# Antibody Fv designs against a Xanthomonas transcriptional regulator

Target, a transcriptional regulator from Xanthomonas: MSLGARLKAERKRLRLTQIEMAEACGISRWAQLYFEKDINVPGGAYLLAAYAAGVDVMYVLLGQPSKIEPAALRLLTAFDRAPASTRESVLSLLGVAQQDGSR

Starting Fv, numbered sequentially along each chain: VH: EVQLVESGGGLVQPGGSLRLSCAASGYTPTVNAINWVRQAPGKGLEWVGDIFTRSSSINYNQNFKDRFTISRDKSKNTAYLQMNSLRAEDTAVYYCARVVIIIRERRLYYYWGQGTLVTVSS VL: DIQMTQSPSSLSASVGDRVTITCRASESVTTDGYSRLNWFQQKPGKAPKLLIYSGSTLQSGVPSRFSGSGSGTDFTLTISSLQPEDFATYYCHQYGDDSQAFGQGTKVEIK

Modelled complex:
Amino acid sequence: MSLGARLKAERKRLRLTQIEMAEACGISRWAQLYFEKDINVPGGAYLLAAYAAGVDVMYVLLGQPSKIEPAALRLLTAFDRAPASTRESVLSLLGVAQQDGSR
Amino acid sequence: EVQLVESGGGLVQPGGSLRLSCAASGYTPTVNAINWVRQAPGKGLEWVGDIFTRSSSINYNQNFKDRFTISRDKSKNTAYLQMNSLRAEDTAVYYCARVVIIIRERRLYYYWGQGTLVTVSS
Amino acid sequence: DIQMTQSPSSLSASVGDRVTITCRASESVTTDGYSRLNWFQQKPGKAPKLLIYSGSTLQSGVPSRFSGSGSGTDFTLTISSLQPEDFATYYCHQYGDDSQAFGQGTKVEIK
């Protein structure tokens, strides 16, 4: 998907029309349309406003969602609270190279 | 608290013109539009049009597009409804209403003025 | 533009009655599972008051006896137990991409 297509998907997820999205971001409806059609690339001021309105800007720019799934968040929280020996065992079970933080 | 005050109503002859004002006070965070809604005596509500406050997008009910113009003065936080070529059937109470959408909470609010009466009569 | 038709135009009911008002749109007002459909209450001499938005979401401060349902083109406002203060005219309202419309209204009179 293109940047514009991901931006359109995020607007629809937020239940906004193009006019409402433009209003939330302080731009004209036509500027919003041109971003969604990949005619123009949005600048930083727009992206900050879109982020404040609830757009996943990392997803729009890079195609990768910034939100951590609830199950993944529970796993990360449990891992962070676990003893070092447990963390090492989990990493070994998953086949993840372990890193010495003193390096 | 959001406050809206309509003004500019009154008696006008058919074919005449009148400009209504809607002063909005207070602050709202994300999606805001000022709506003009009218109600003829004993009749229902009729949407006239709106203006979005940051993007300046303007939309009209097609029945009024050729005679009514919506605008605003950002420096005065005031929206206007310019009505031209007025007819007897335009006699109504004219409301302004501010719609606010709080996107992250998926909440929608309406704030209405008290209305201003426009009478079109010989 | 989308036309909105309410039924009935008026009704009389007693305190405690269940009241149902229907609204039909000429085109779907539902996109991706959410509906751009409001219900307003208006008492004589007063500005309208938002009761229900998004088809079924109750506005803060509105009594729970009011509920909204439906999707697509057909929507219903229900008052589960009519109270004396519910004497009013009720309007459905759609707001879309660049136009809006109200239904013609339903006047609810208490016997």

All structures and outcomes here were computational predictions, and none was tested experimentally.

## The light and heavy loops at target R15 and E23

After Y to Q at light position 34 and R to N at light position 36, predicted binding was far weaker than in the starting design, the current lead. Light Y34 had rested against target R15, while light R36 hydrogen-bonded to that residue's backbone and formed a salt bridge with target E20. The mutant, lacking both ring and charge, could not be placed reliably.

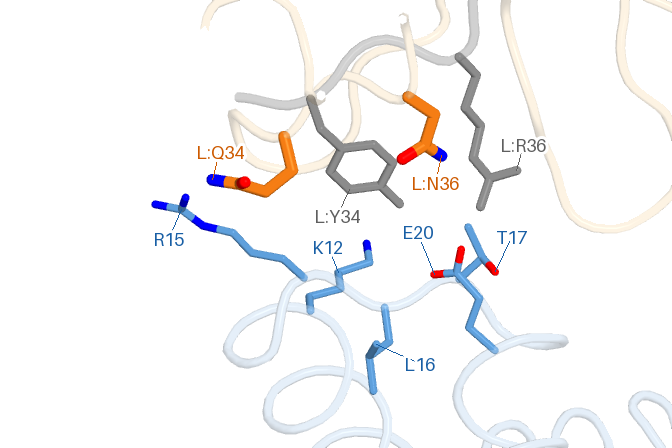
Light Y34Q and R36N near target R15 and E20, with old side chains gray, new ones orange and target residues blue. In every panel, a dashed line is a polar contact in that particular model; the text counts only contacts that most of the models share.

With F to L at heavy position 52 and R to H at heavy position 54, predicted engagement faded sharply. Heavy F52 had covered target I19 and E23, and heavy R54 had contacted target E23, A24 and G26. No dependable complex emerged, perhaps because the smaller replacements covered less surface.

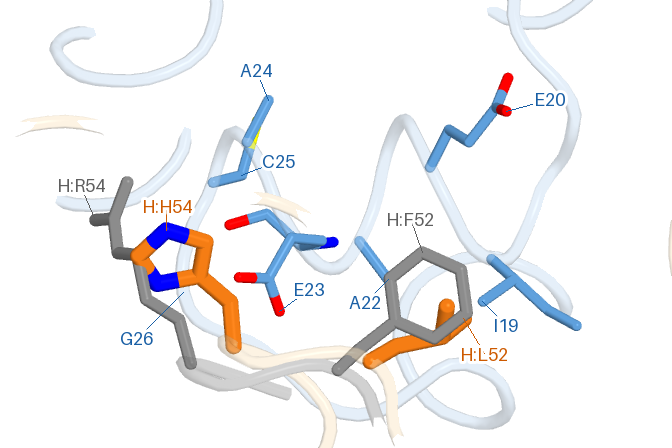
Heavy F52L and R54H, overlaid on the earlier pose, near target I19, E23 and G26.

Combining F to S at heavy position 52 with Y to R at light position 34 left the current lead much the better predicted binder. The mutant's placement was uncertain. It had lost the rings facing target I19 and R15, and light R34 may have been repelled by the latter.

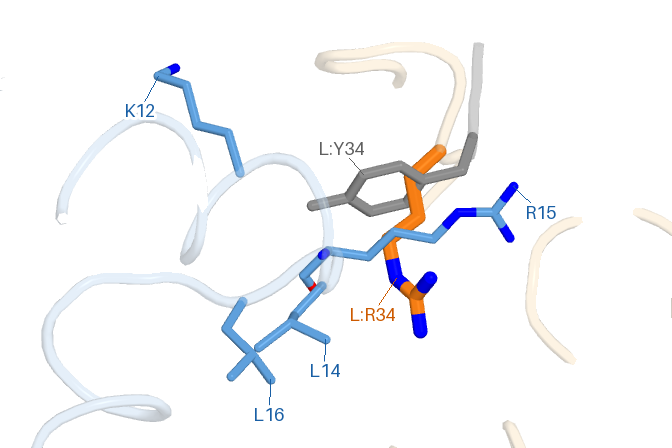
Light Y34R, overlaid on the earlier pose, near target R15.

Computed binding was far weaker after F to V at heavy position 52 and S to D at heavy position 55. Heavy S55 had touched target A22 and hydrogen-bonded to target E23, where aspartate would bring like charges together. Valine also offered less surface than phenylalanine, but without a trustworthy model, both explanations remained inferences.

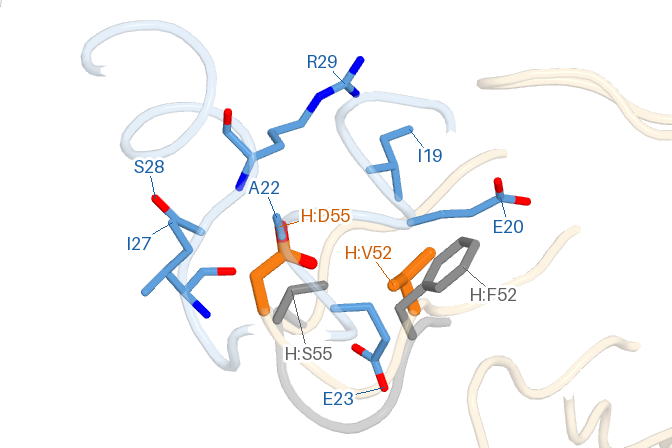
Heavy F52V and S55D, overlaid on the earlier pose, near target I19, A22 and E23.

## Target A24, A53 and the surrounding surface

The mutant with V to P at heavy position 31 and I to W at heavy position 103 likely engaged the target far less. Heavy V31 had lain against target E20, E23 and A24, and heavy I103 against the hydrophobic target residues L14, L16 and A53. No reliable pose was found; proline may have distorted its loop, or tryptophan may have fitted poorly.

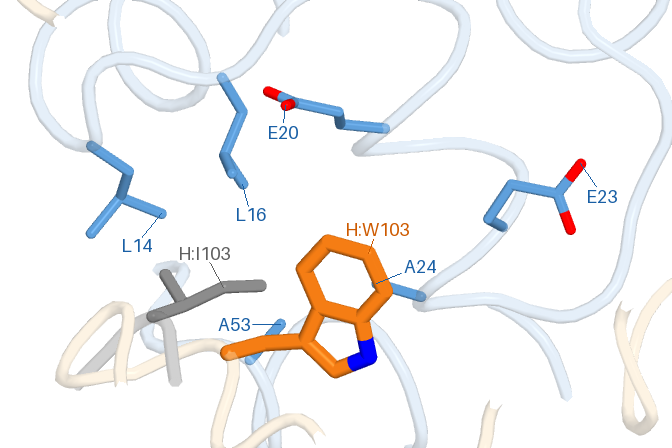
Heavy I103W near target L14, L16 and A53.

Against V to T at heavy position 31 plus R to L at heavy position 104, the current lead was predicted to bind far better. Threonine added polarity to the valine's contact, and leucine could not reproduce the side-chain bonding available to heavy R104, which had hydrogen-bonded to the backbone of target Y51 and A52. The mutant's position was unresolved.

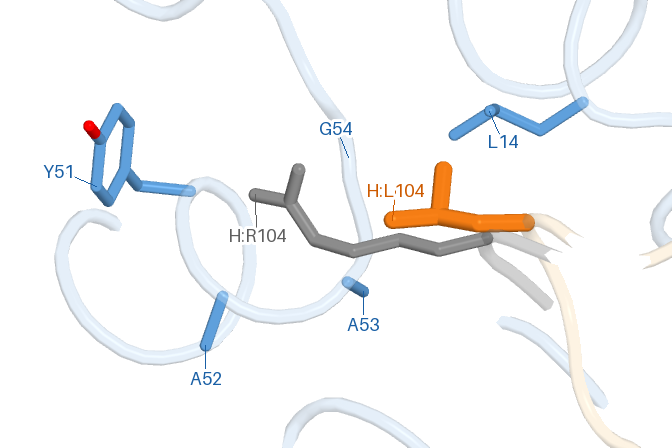
Heavy R104L near target Y51 and A52.

After S to H at heavy position 55 and Y to E at light position 34, modelled binding was much weaker. Heavy H55 traded target A22 and E23 for I27 and S28, and heavy N32 also lost its backbone hydrogen bond to target E23. Light E34 touched target R15 without forming a salt bridge. The loosened hold on target E23 plausibly contributed.

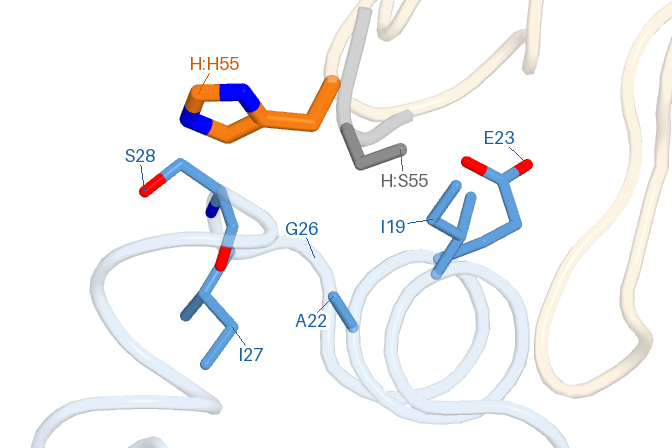
Heavy S55H near target E23, I27 and S28.

With S to F at heavy position 55 and D to F at light position 32, expected engagement fell steeply. Light D32 had only grazed target K12, whereas heavy S55 had hydrogen-bonded to target E23. Phenylalanine has no side-chain hydroxyl for such bonding, and the mutant yielded no credible arrangement.

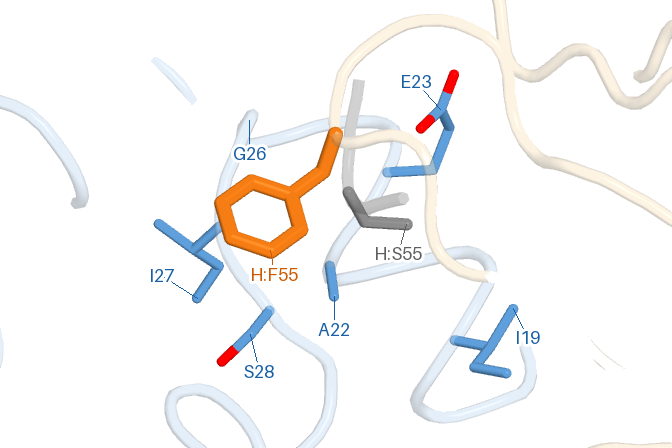
Heavy S55F near target A22 and E23.

Making V to Y at heavy position 31 and D to Y at light position 98 left the current lead far ahead in predicted binding. Heavy Y31 kept target E20 and E23 but lost A24. Light Y98 turned a glancing contact with target I19 into a fuller one and hydrogen-bonded to target R29. These contacts did not readily explain so large a drop.

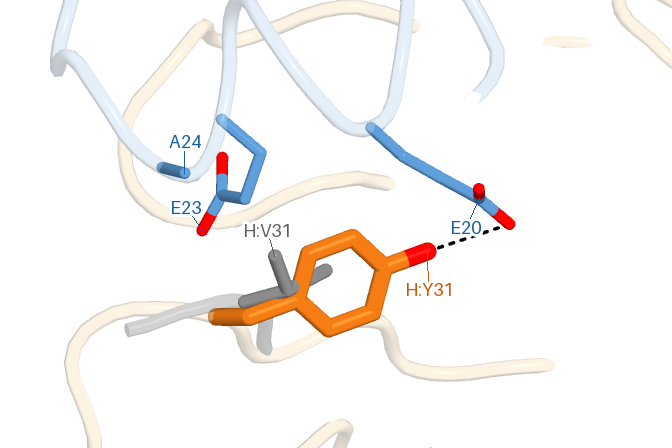
Heavy V31Y near target E20, E23 and A24.

## The charged sites at target E20, R29 and K12

Predicted binding was far weaker after F to V at heavy position 52 and R to Y at light position 36. The pair removed the ring over target I19 and the charge paired with target E20. Either loss could have explained why the mutant found no convincing pose.

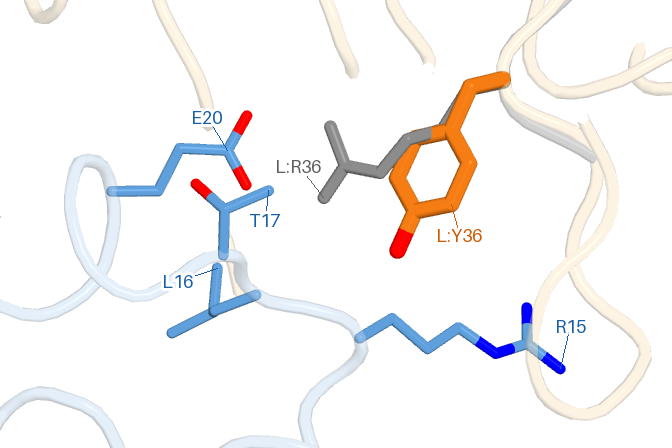
Light R36Y, overlaid on the earlier pose, near target R15 and E20.

The mutant with S to D at heavy position 57 and Y to H at light position 34 likely engaged the target more strongly, and it became the current lead. Heavy S57 had only brushed target I19 and R29; aspartate settled against R29 and hydrogen-bonded to its backbone. Light H34 kept a ring against target R15, although heavy S55 lost target A22. An acid near arginine plausibly helped, but neither mutation was tested alone.

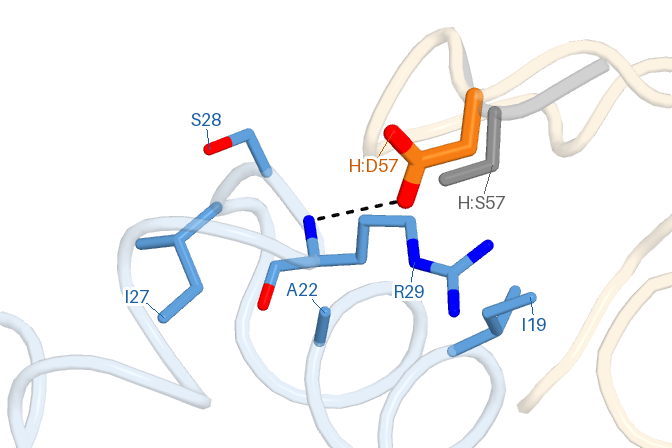
Heavy S57D near target I19 and R29.

With N to S at heavy position 32 and L to R at heavy position 108, the current lead was outperformed in predicted binding, and both mutations were carried forward. Heavy S32 preserved the backbone hydrogen bond to target E23. Heavy L108 had made no lasting contact, whereas arginine formed a salt bridge with target E20. That pairing may have outweighed hydrogen bonds lost at heavy T53, heavy R104 and light R36.

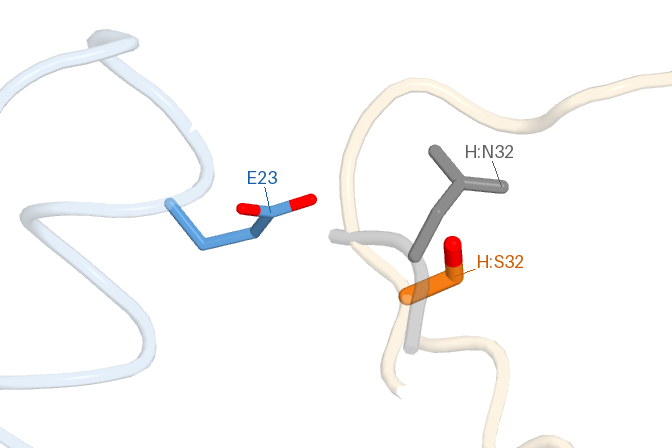
Heavy N32S beside target E23.

Computed binding was weaker after S to I at heavy position 32 and T to S at light position 31. Heavy I32 touched target E23 but lost the backbone hydrogen bond that both asparagine and serine had made. Light S31 hydrogen-bonded to target K12, where threonine had simply rested. Although heavy T53 regained a bond to target E23, a hydrophobic neighbor may have suited that acid less well.

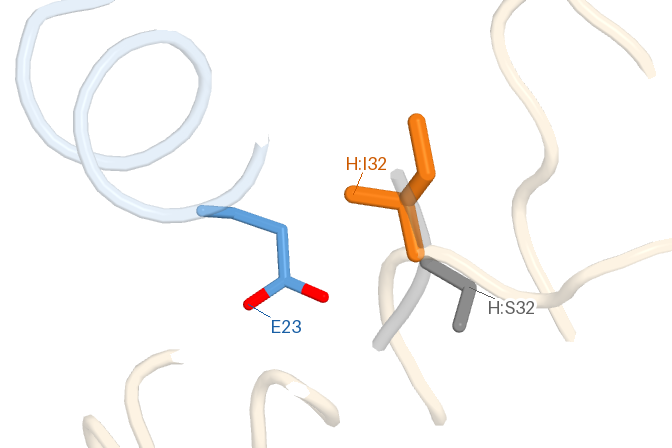
Heavy S32I beside target E23.

With V to Y at heavy position 99 and D to E at light position 32, predicted engagement intensified, making this mutant the current lead. Heavy V99 had lacked a stable contact, but tyrosine lay against target E20 and hydrogen-bonded to it. Light E32 turned a faint contact with target K12 into a salt bridge. Heavy R108 also gained a bond to the backbone of target R15, while heavy R54 lost one to target A24. Extra reach probably helped at one or both mutated sites.

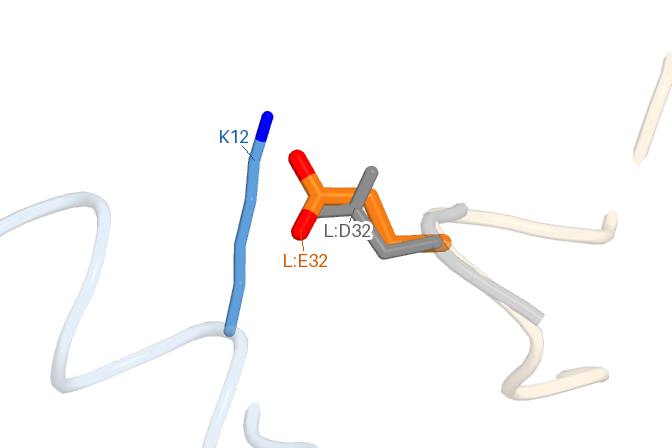
Light D32E beside target K12.

## Target L14 to E23

Introducing R to Y at heavy position 108 and H to G at light position 34 left the current lead much the stronger predicted binder. Heavy Y108 kept the bond to the backbone of target R15 but lost the salt bridge with target E20, and light G34 no longer held against target R15. Light D97 also left target Q18. A salt bridge from light R36 to target E20 apparently did not compensate.

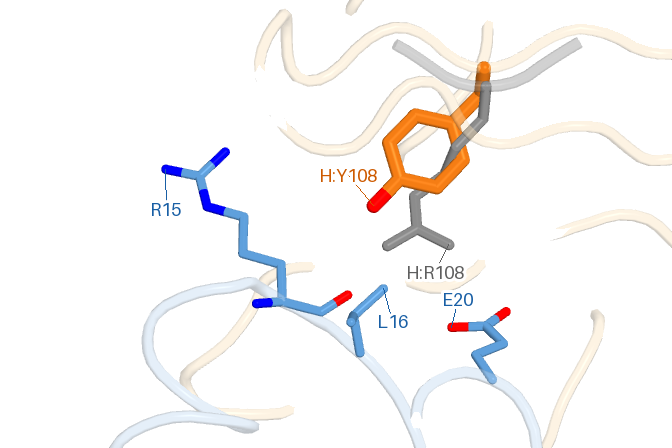
Heavy R108Y near target R15 and E20.

After R to V at heavy position 54 and I to M at heavy position 103, modelled binding was weaker. Heavy V54 retained its contacts with target E23, including the backbone hydrogen bond. Heavy M103 kept target L14 and L16 but lost A53, while heavy I101 left target L16 and heavy R106 left target R15. Poorer coverage of the hydrophobic patch was one possible cause.

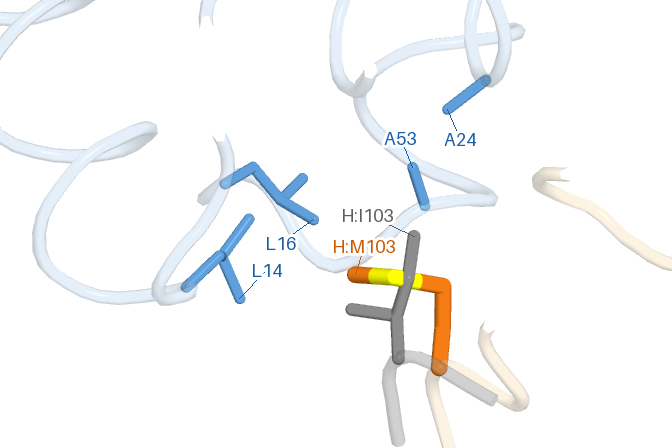
Heavy I103M near target L14, L16 and A53.

The mutant with F to Q at heavy position 52 and R to W at light position 36 likely engaged the target far less. Light R36 by then only skimmed target T17, and tryptophan spread across target R15, L16 and T17. Heavy Q52, however, kept target I19 but lost E23. Heavy S32 also lost its bond to target E23, and light D97 its salt bridge with target R29, suggesting a disturbance across the interface.

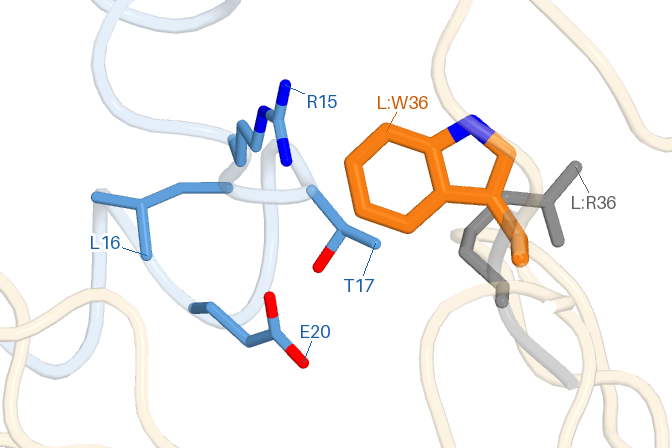
Light R36W near target R15, L16 and T17.

Against R to D at heavy position 54 plus S to R at heavy position 55, the current lead remained far better in predicted binding. Both original residues had made backbone hydrogen bonds to target E23. Aspartate may have repelled that acid and arginine may have crowded the loop, but the mutant could not be positioned with confidence.

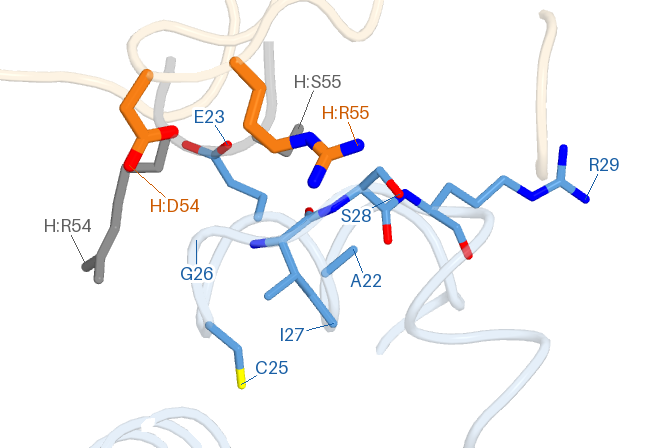
Heavy R54D and S55R, overlaid on the earlier pose, near target E23.

## The whole interface

The best design was predicted to bind far better than the start, with a confidently modelled interface: VH: EVQLVESGGGLVQPGGSLRLSCAASGYTPTVSAINWVRQAPGKGLEWVGDIFTRSSDINYNQNFKDRFTISRDKSKNTAYLQMNSLRAEDTAVYYCARYVIIIRERRRYYYWGQGTLVTVSS VL: DIQMTQSPSSLSASVGDRVTITCRASESVTTEGHSRLNWFQQKPGKAPKLLIYSGSTLQSGVPSRFSGSGSGTDFTLTISSLQPEDFATYYCHQYGDDSQAFGQGTKVEIK

It carried heavy S32, D57, Y99 and R108, and light E32 and H34.

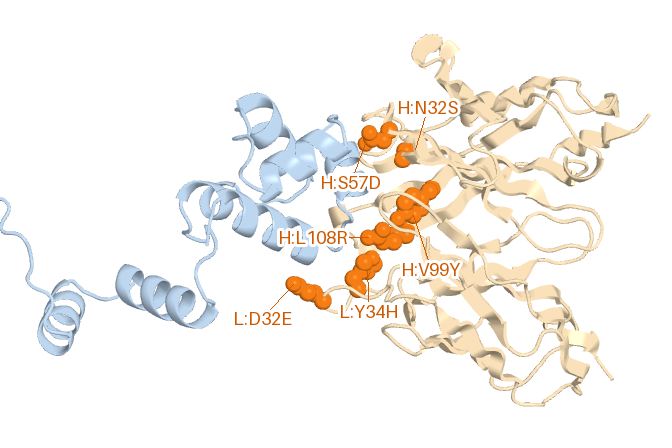
The final complex, with the target pale blue, the binder pale orange and side chains differing from the start as orange spheres.

Because mutations came in pairs, single-position preferences remained inferences. The predictions favored complementary partners for the target's charges: heavy R108 and the hydrogen-bonding heavy Y99 at target E20, light E32 at target K12, and heavy D57 and light D97 at target R29. Target E23 was held by backbone hydrogen bonds from heavy positions 32 and 53 to 55, with small polar side chains favored at heavy 32 and 55.

For packing, the predictions favored heavy F52 over target I19 and E23, heavy V31 at target A24, heavy I103 against target L14, L16 and A53, and a ring at light 34 beside target R15. They disfavored mutants that replaced heavy F52, enlarged heavy S55, placed acids near target E23 or removed an arginine paired with target E20.